The binder covers a mostly helical surface of its target, a CBS domain-containing protein from Gammaproteobacteria. Leucine, alanine, methionine and phenylalanine make an oily patch there, with charged side chains alongside. Every structure and binding outcome here is computed, and none comes from measurement.

Target sequence: MLKSMLVADYMSRRVITLSPDLSVHEAIRVLLENQISGAPVVNESGELQGMFSESDCLKGALEASYHDTGIGPVSEYMTVDLQTVSGQTSILDAAEIFLADHRRRLPVVEEGKLIGQISRRDLLRAMDDFNRSQS

Starting binder, 74 residues: NAEYYRRRLRRVRRRQGLPKRKLERILRKLEAMGFSPEVQFAIIILYIAAAPPGLDNSEIMDELERKIEEALAQ

Computed backbone of the complex, before any changes:
């Protein structure tokens, strides 16, 4: 049962992403408008480059305010040392990785390309399905 | 196998700072309910991973224990 619950079955396939060239100001607006705490940064080929998070937003906003200028692109502030999983990873393994990576959104990658992500809400749905299978 | 999941859970406990005594109580209750070590691990990991923001792990463990107690009382 647990081995048959895969990341591909629970991941969000419609993922809000950012271009590496997008300004931090514009990236902040995307995160606020979509009510999300971070988003994957992907290039034109769909290849995962990094993650841009709430703390990156704060740093960018402070720098923009301090300098009274536009600031650099997302690529200058994003996190590049990422934990990722594949669609064939079990949901249980992914949950453990999610915890170890401070409950950050977990990008799902196939051959370097972003194919989805796992968030807390995806794991909530997986937990619900698992509990129903045990009753 | 049972030893595999117990080792994984000990690693998670240490990394996440889960209170050892609370975890041991929960495990005993889950075992009494007939759950295998794999299922015990899954319940704990999925519950903690899916928990709402704003609770620390001790509070999350207290909530899980309460839900287990409610299930045992039925």
């Amino acid at each position: 049962m647990l081995k048959s619950m895969l990341v591909a079955d629970y991941m969000s396939r419609r993922v809000i992403t950012l271009s590496p060239d997008l300004s931090v100001h514009e990236a902040i607006r995307v995160l606020l408008e979509n009510q999300i705490s971070g988003a994957p940064v992907v290039n034109e080929s769909g290849e995962l480059q990094g993650m841009f998070s709430e703390s990156d937003c704060l740093k960018g906003a402070l720098e923009a305010s301090y300098h009274d200028t536009g600031i650099g692109p997302v690529s200058e502030y994003m996190t590049v040392d990422l934990q990722t999983v594949s669609g064939q990873t079990s949901i249980l393994d992914a949950a453990e990785i999610f915890l170890a990576d401070h409950r950050r959104r977990l990008p799902v990658v196939e051959e370097g390309k972003l194919i989805g992500q796992i968030s807390r809400r995806d794991l909530l749905r997986a937990m619900d399905d698992f509990n129903r299978s045990q009753s | 196998n049972a030893e595999y999941y117990r080792r994984r859970l000990r690693r998670v406990r240490r990394r996440q700072g889960l209170p050892k005594r609370k975890l041991e109580r929960i495990l005993r209750k889950l075992e009494a309910m007939g759950f295998s070590p794999e299922v015990q691990f899954a319940i704990i990991i999925l519950y903690i991973a899916a928990a709402p923001p704003g609770l620390d792990n001790s509070e999350i463990m207290d909530e899980l224990e309460r839900k287990i107690e409610e299930a045992l009382a039925q």

The binder lays its third helix along the target's Leu92, Leu99, Met127 and Phe130, while its first helix faces the target's Asp93 and Glu96. Each variant mutates the incumbent, the best binder so far, and is compared with it.

## Variant 1: position 71

Is alanine 71 to lysine likely to hurt the interaction with the target?

Prediction: No, it should help. Neither side chain, on the fourth helix, makes steady contact with the target, so the interface does not explain the gain. This variant becomes the incumbent.

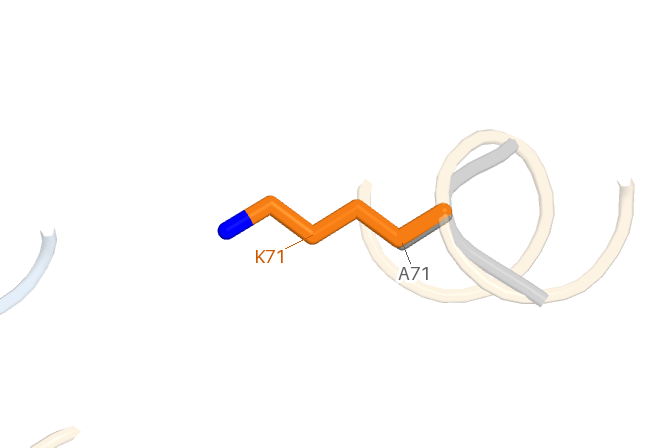
Alanine 71 to lysine, with the old side chain gray and the new one orange; target residues, blue in close-ups, are too distant to appear. Dashes in these pictures mark polar contacts in a single prediction; the text counts only contacts that most of the models share.

## Variant 2: position 5

Up, down or flat: where does tyrosine 5 to lysine send binding?

Prediction: Down, sharply. Tyr5, on the first helix, has no steady target contact, yet the variant cannot be placed reliably on the target. Perhaps the ring supports the binder's own fold.

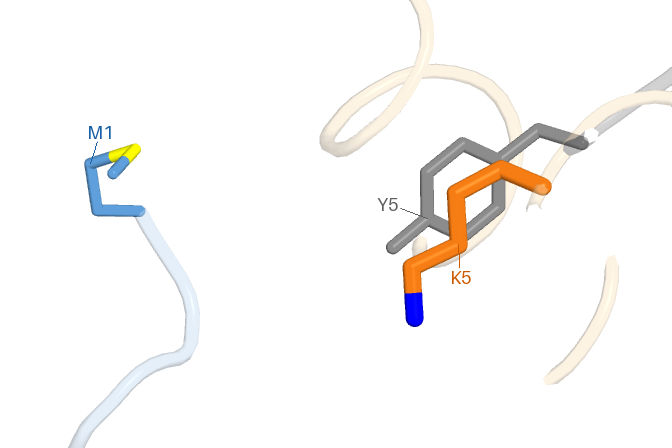
Tyrosine 5 to lysine, with the target's Met1.

## Variant 3: position 51

How does alanine 51 to threonine compare with the incumbent?

Prediction: It probably underperforms by far. Both residues only graze the target's Arg120 from a loop, but neighboring Ala50 loses its backbone hydrogen bond to that arginine. The branched threonine may distort the end of the third helix.

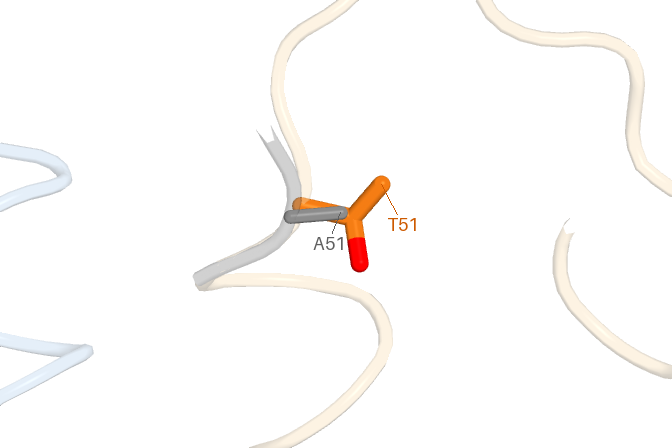
Alanine 51 to threonine, with no target residue close enough to draw.

## Variant 4: position 8

Is arginine 8 to aspartate likely to harm binding?

Prediction: Yes, severely. Arg8, on the first helix, forms salt bridges with the target's Asp93 and Glu96. With aspartate, no dependable binding arrangement emerges, presumably because attraction gives way to repulsion between acids.

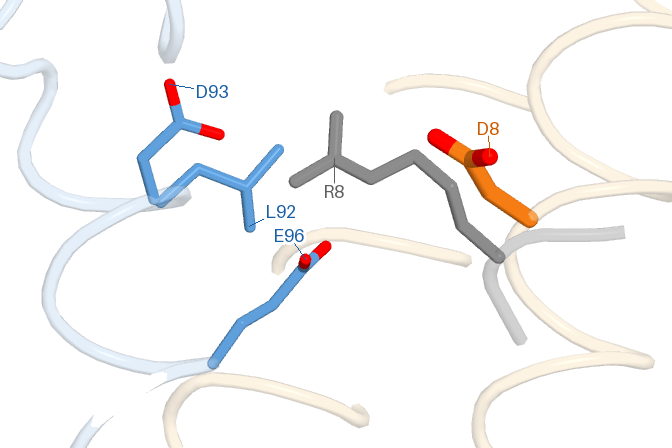
Arginine 8 to aspartate, with the target's Leu92, Asp93 and Glu96.

## Variant 5: position 45

Would you expect isoleucine 45 to glutamate to hurt the interaction?

Prediction: Yes, it likely hurts badly. Ile45, on the third helix, rests against the target's Leu92 and Ala95, and the mutant finds no convincing fit. Burying a charge against these nonpolar residues is probably too costly.

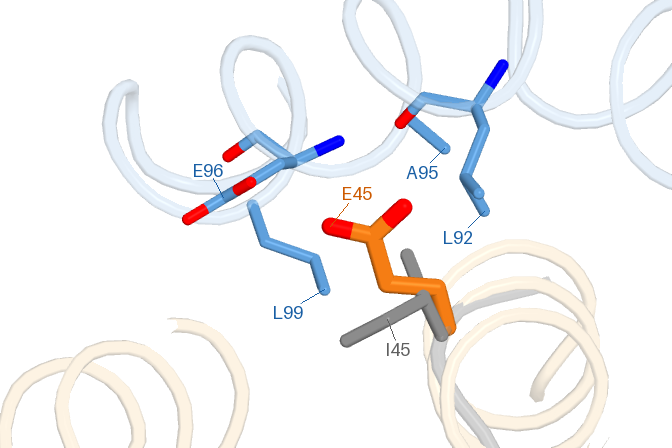
Isoleucine 45 to glutamate, laid onto the earlier design's pose, with the target's Leu92, Ala95, Glu96 and Leu99.

## Variant 6: position 50

Does alanine 50 to methionine move binding up, down or not at all?

Prediction: Far down. Ala50 ends the third helix, touching the target's Leu124 and hydrogen bonding through its backbone to Arg120. With methionine the binder's placement becomes uncertain, suggesting too little room for a long side chain.

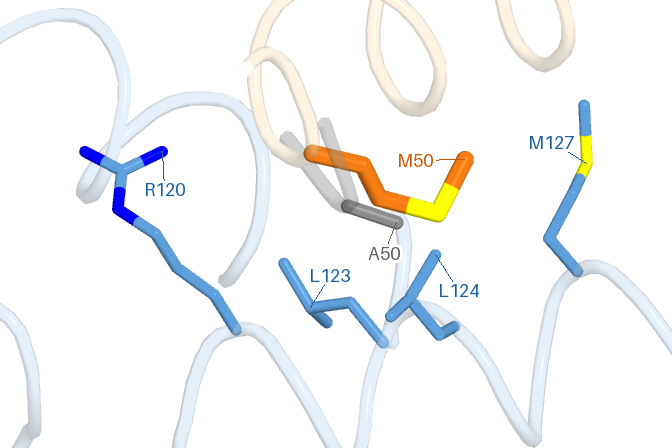
Alanine 50 to methionine, with the target's Arg120, Leu123, Leu124 and Met127.

## Variant 7: position 16

How does glutamine 16 to glutamate fare against the incumbent?

Prediction: It probably outperforms it. This first-helix residue still leans on the target's Leu99 but gives up its hydrogen bond to that backbone, while the binder's Ala49 gains contact with the target's Ala95. A negative charge may suit the target's nearby Arg103, though no salt bridge appears. The new incumbent carries Glu16 and Lys71.

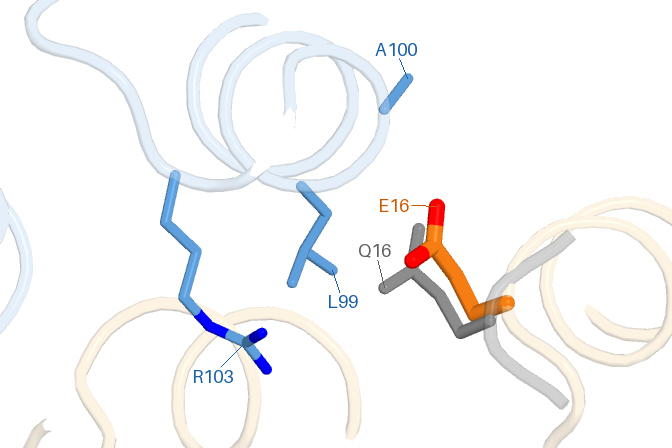
Glutamine 16 to glutamate, with the target's Leu99, Ala100 and Arg103.

## Variant 8: position 45

Is isoleucine 45 to valine likely to be harmful?

Prediction: Yes, likely harmful. Valine still meets the target's Leu92 and Ala95 and adds Glu96, while the binder's Ala50 reaches the target's Met127. However, the binder's Ile48 loses its backbone hydrogen bond to Arg103, and Ala49 leaves Ala95. The shorter side chain may seat the helix differently.

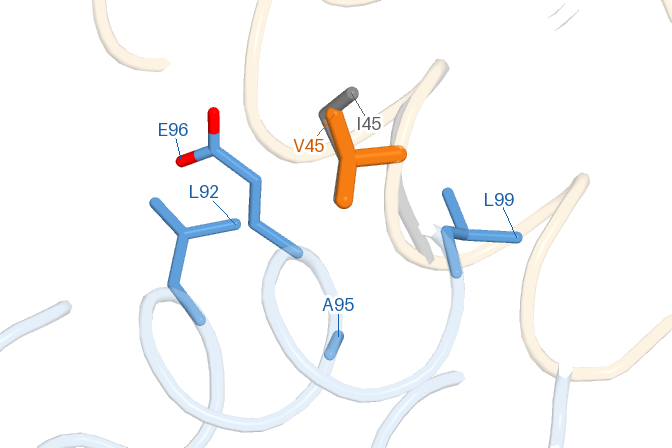
Isoleucine 45 to valine, with the target's Leu92, Ala95, Glu96 and Leu99.

## Variant 9: position 41

Could you say whether phenylalanine 41 to tyrosine hurts the interaction?

Prediction: Yes, it likely hurts greatly. The ring, on the third helix, stays against the target's Leu92, and the new hydroxyl hydrogen bonds to Glu96. That bond may not repay the cost of drawing polar groups out of water.

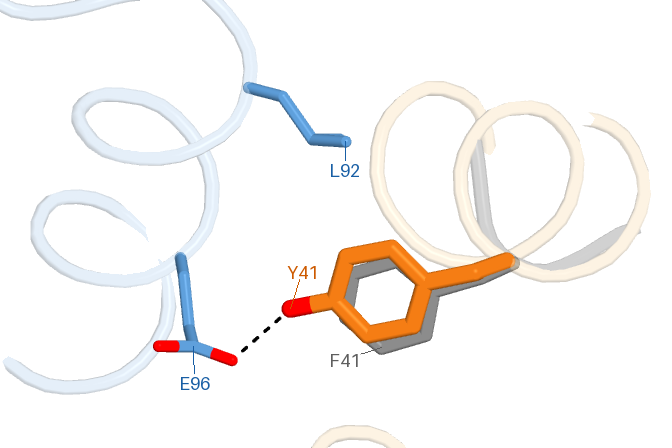
Phenylalanine 41 to tyrosine, with the target's Leu92 and Glu96.

## Variant 10: position 35

Up, down or flat for phenylalanine 35 to arginine?

Prediction: Flat. Either loop residue merely brushes the target's Gln134, which may explain the tolerance. Elsewhere, the binder's Ile45 picks up the target's Leu99 and Ala49 loses Ala95. The incumbent stays.

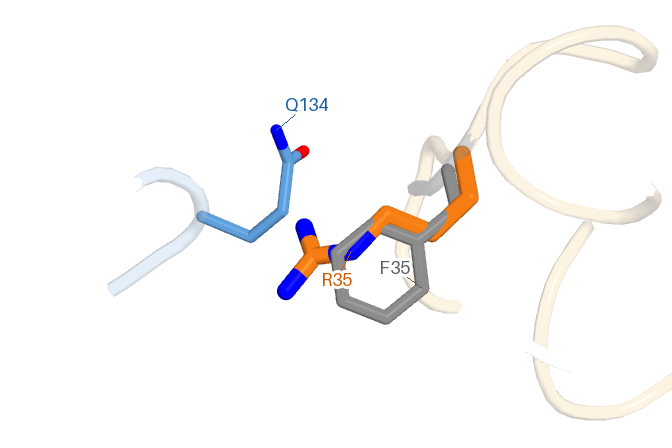
Phenylalanine 35 to arginine, with the target's Gln134.

## Variant 11: position 50

Where does alanine 50 to isoleucine stand against the incumbent?

Prediction: It probably falls far behind. Isoleucine keeps the backbone bond to the target's Arg120 and the contacts with Leu123 and Leu124, and adds Met127. The binder's Ile43 and Ile45 gain contacts too, but its Ala49 leaves Ala95 and Leu99, and its Pro53 leaves Arg120. As with methionine, bulk here seems to pry the helix out of place.

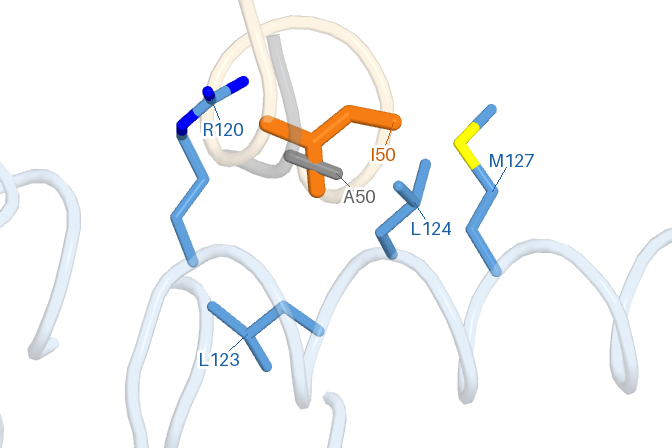
Alanine 50 to isoleucine, with the target's Arg120, Leu123, Leu124 and Met127.

## Variant 12: position 16

Is glutamate 16 to tryptophan likely to harm binding?

Prediction: Yes, likely very harmful. Tryptophan keeps contact with the target's Leu99 and restores the hydrogen bond to its backbone, and the binder's Ile43 reaches Phe130. But the binder's Ile48 loses its backbone bond to Arg103. The large ring may crowd this edge, and the bond to Leu99 seems unimportant, since glutamate does best without it.

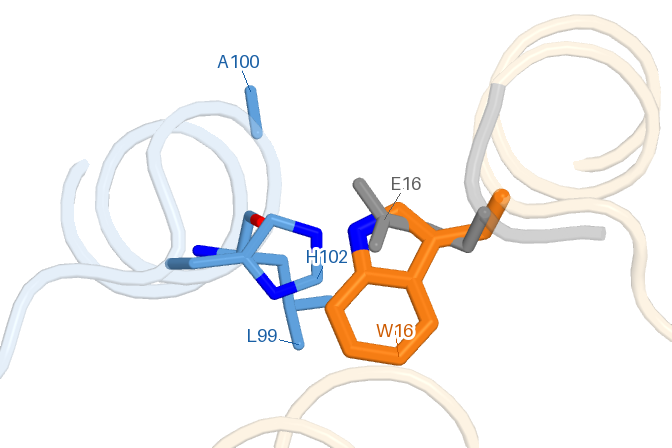
Glutamate 16 to tryptophan, with the target's Leu99, Ala100 and His102.

## Variant 13: position 41

Do you think phenylalanine 41 to tryptophan hurts the interaction?

Prediction: Yes, it likely does. Like tyrosine, tryptophan stays on the target's Leu92 and hydrogen bonds to Glu96. The binder's Ile45 shifts from Leu92 to Glu96, while its Leu46 takes up Leu92. A wholly nonpolar ring seems preferred, though the contacts do not explain why the bigger tryptophan costs less than tyrosine.

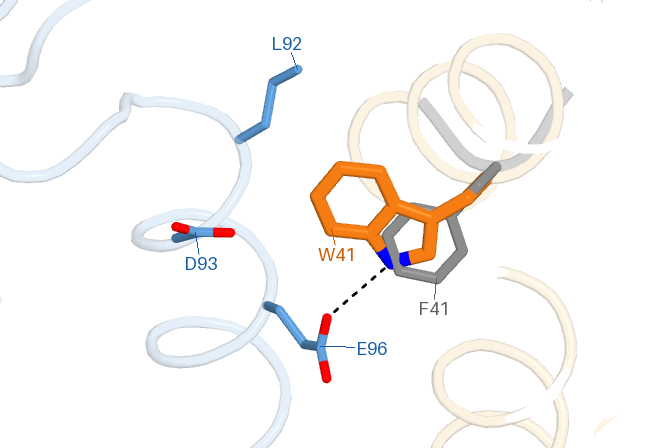
Phenylalanine 41 to tryptophan, with the target's Leu92, Asp93 and Glu96.

## Variant 14: position 38

Does glutamate 38 to leucine send binding up, down or neither?

Prediction: Neither, it stays about level. Both side chains, early in the third helix, lie against the target's Leu2. Making this contact oilier brings no apparent benefit, and the incumbent remains.

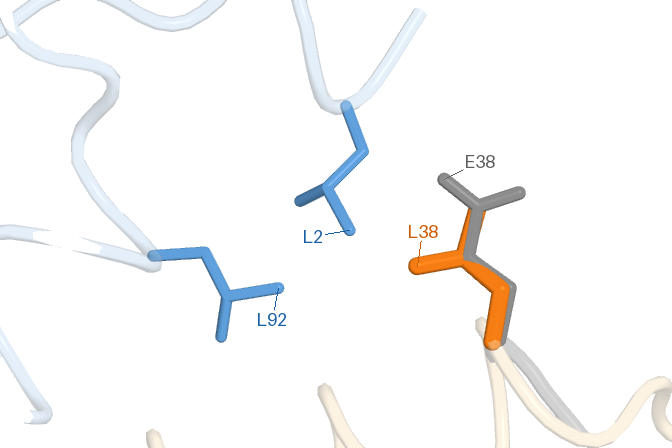
Glutamate 38 to leucine, with the target's Leu2 and Leu92.

## Variant 15: position 38

How does glutamate 38 to serine measure up to the incumbent?

Prediction: It probably matches it. The short serine no longer holds steady contact with the target's Leu2. Together with the leucine variant, this suggests that the contact contributes little. Glutamate is retained.

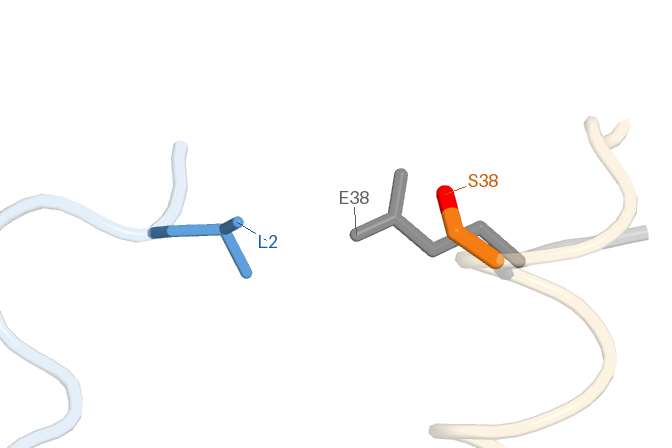
Glutamate 38 to serine, with the target's Leu2.

## Variant 16: position 12

Is valine 12 to aspartate likely to be harmful?

Prediction: Yes, strongly so. Val12, on the first helix, nestles against the target's Glu96, and the mutant settles into no trustworthy position. As at position 8, an acid facing this acidic patch is probably repelled.

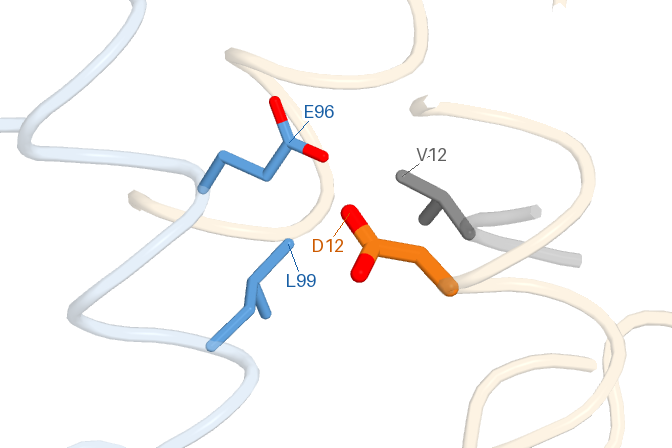
Valine 12 to aspartate, laid onto the earlier design's pose, with the target's Glu96 and Leu99.

## Variant 17: position 44

Would isoleucine 44 to threonine hurt the interaction?

Prediction: Yes, it likely hurts a great deal. Neither third-helix residue steadily touches the target, but the binder's Ala49 loses the target's Leu99 while Ile43 gains Phe130. Ile44 may belong to the binder's core, where a smaller, polar residue could loosen the helix.

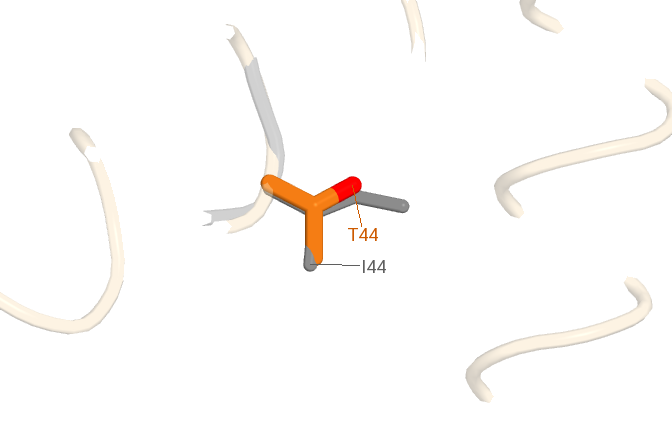
Isoleucine 44 to threonine, with no target residue close enough to draw.

## What this target wants

The best design is variant 7, combining alanine 71 to lysine with glutamine 16 to glutamate. It is predicted to bind far better than the start, with a confidently modelled interface.

Final binder: NAEYYRRRLRRVRRREGLPKRKLERILRKLEAMGFSPEVQFAIIILYIAAAPPGLDNSEIMDELERKIEEKLAQ

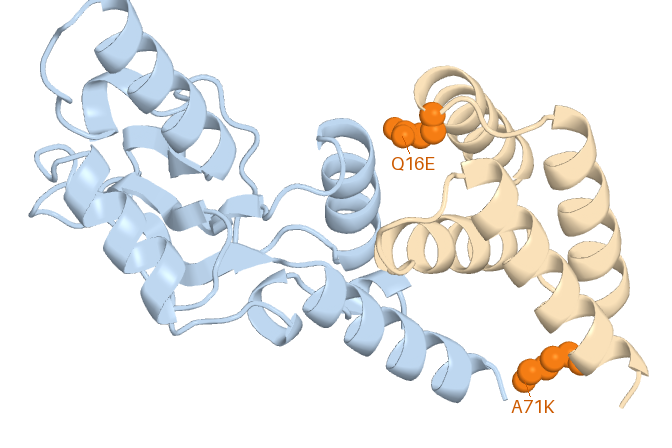
The whole final complex, with the target pale blue, the binder pale orange and side chains that differ from the start as orange spheres.

The predictions favor a closely fitted, nonpolar third helix: phenylalanine at 41 against the target's Leu92, isoleucine at 45 against Leu92 and Ala95, and a small alanine at 50, whose backbone bonds to Arg120. The binder's Val39, Ala42, Leu46, Tyr47, Ile48 and Ala49 extend this face, though none is tested by mutation.

On the first helix, they favor arginine at 8 facing the target's Asp93 and Glu96, valine at 12 against Glu96, and glutamate at 16 beside Leu99. They also prefer Tyr5, Ile44, Ala51 and Lys71 in the binder, despite little or no target contact, while positions 35 and 38 tolerate the changes tried.

The predictions argue against acids at binder positions 8, 12 and 45, a shorter side chain at 45, extra bulk at 16, 50 or 51, and rings bearing polar groups at 41. On this surface, an added contact or hydrogen bond is no assurance of better predicted binding.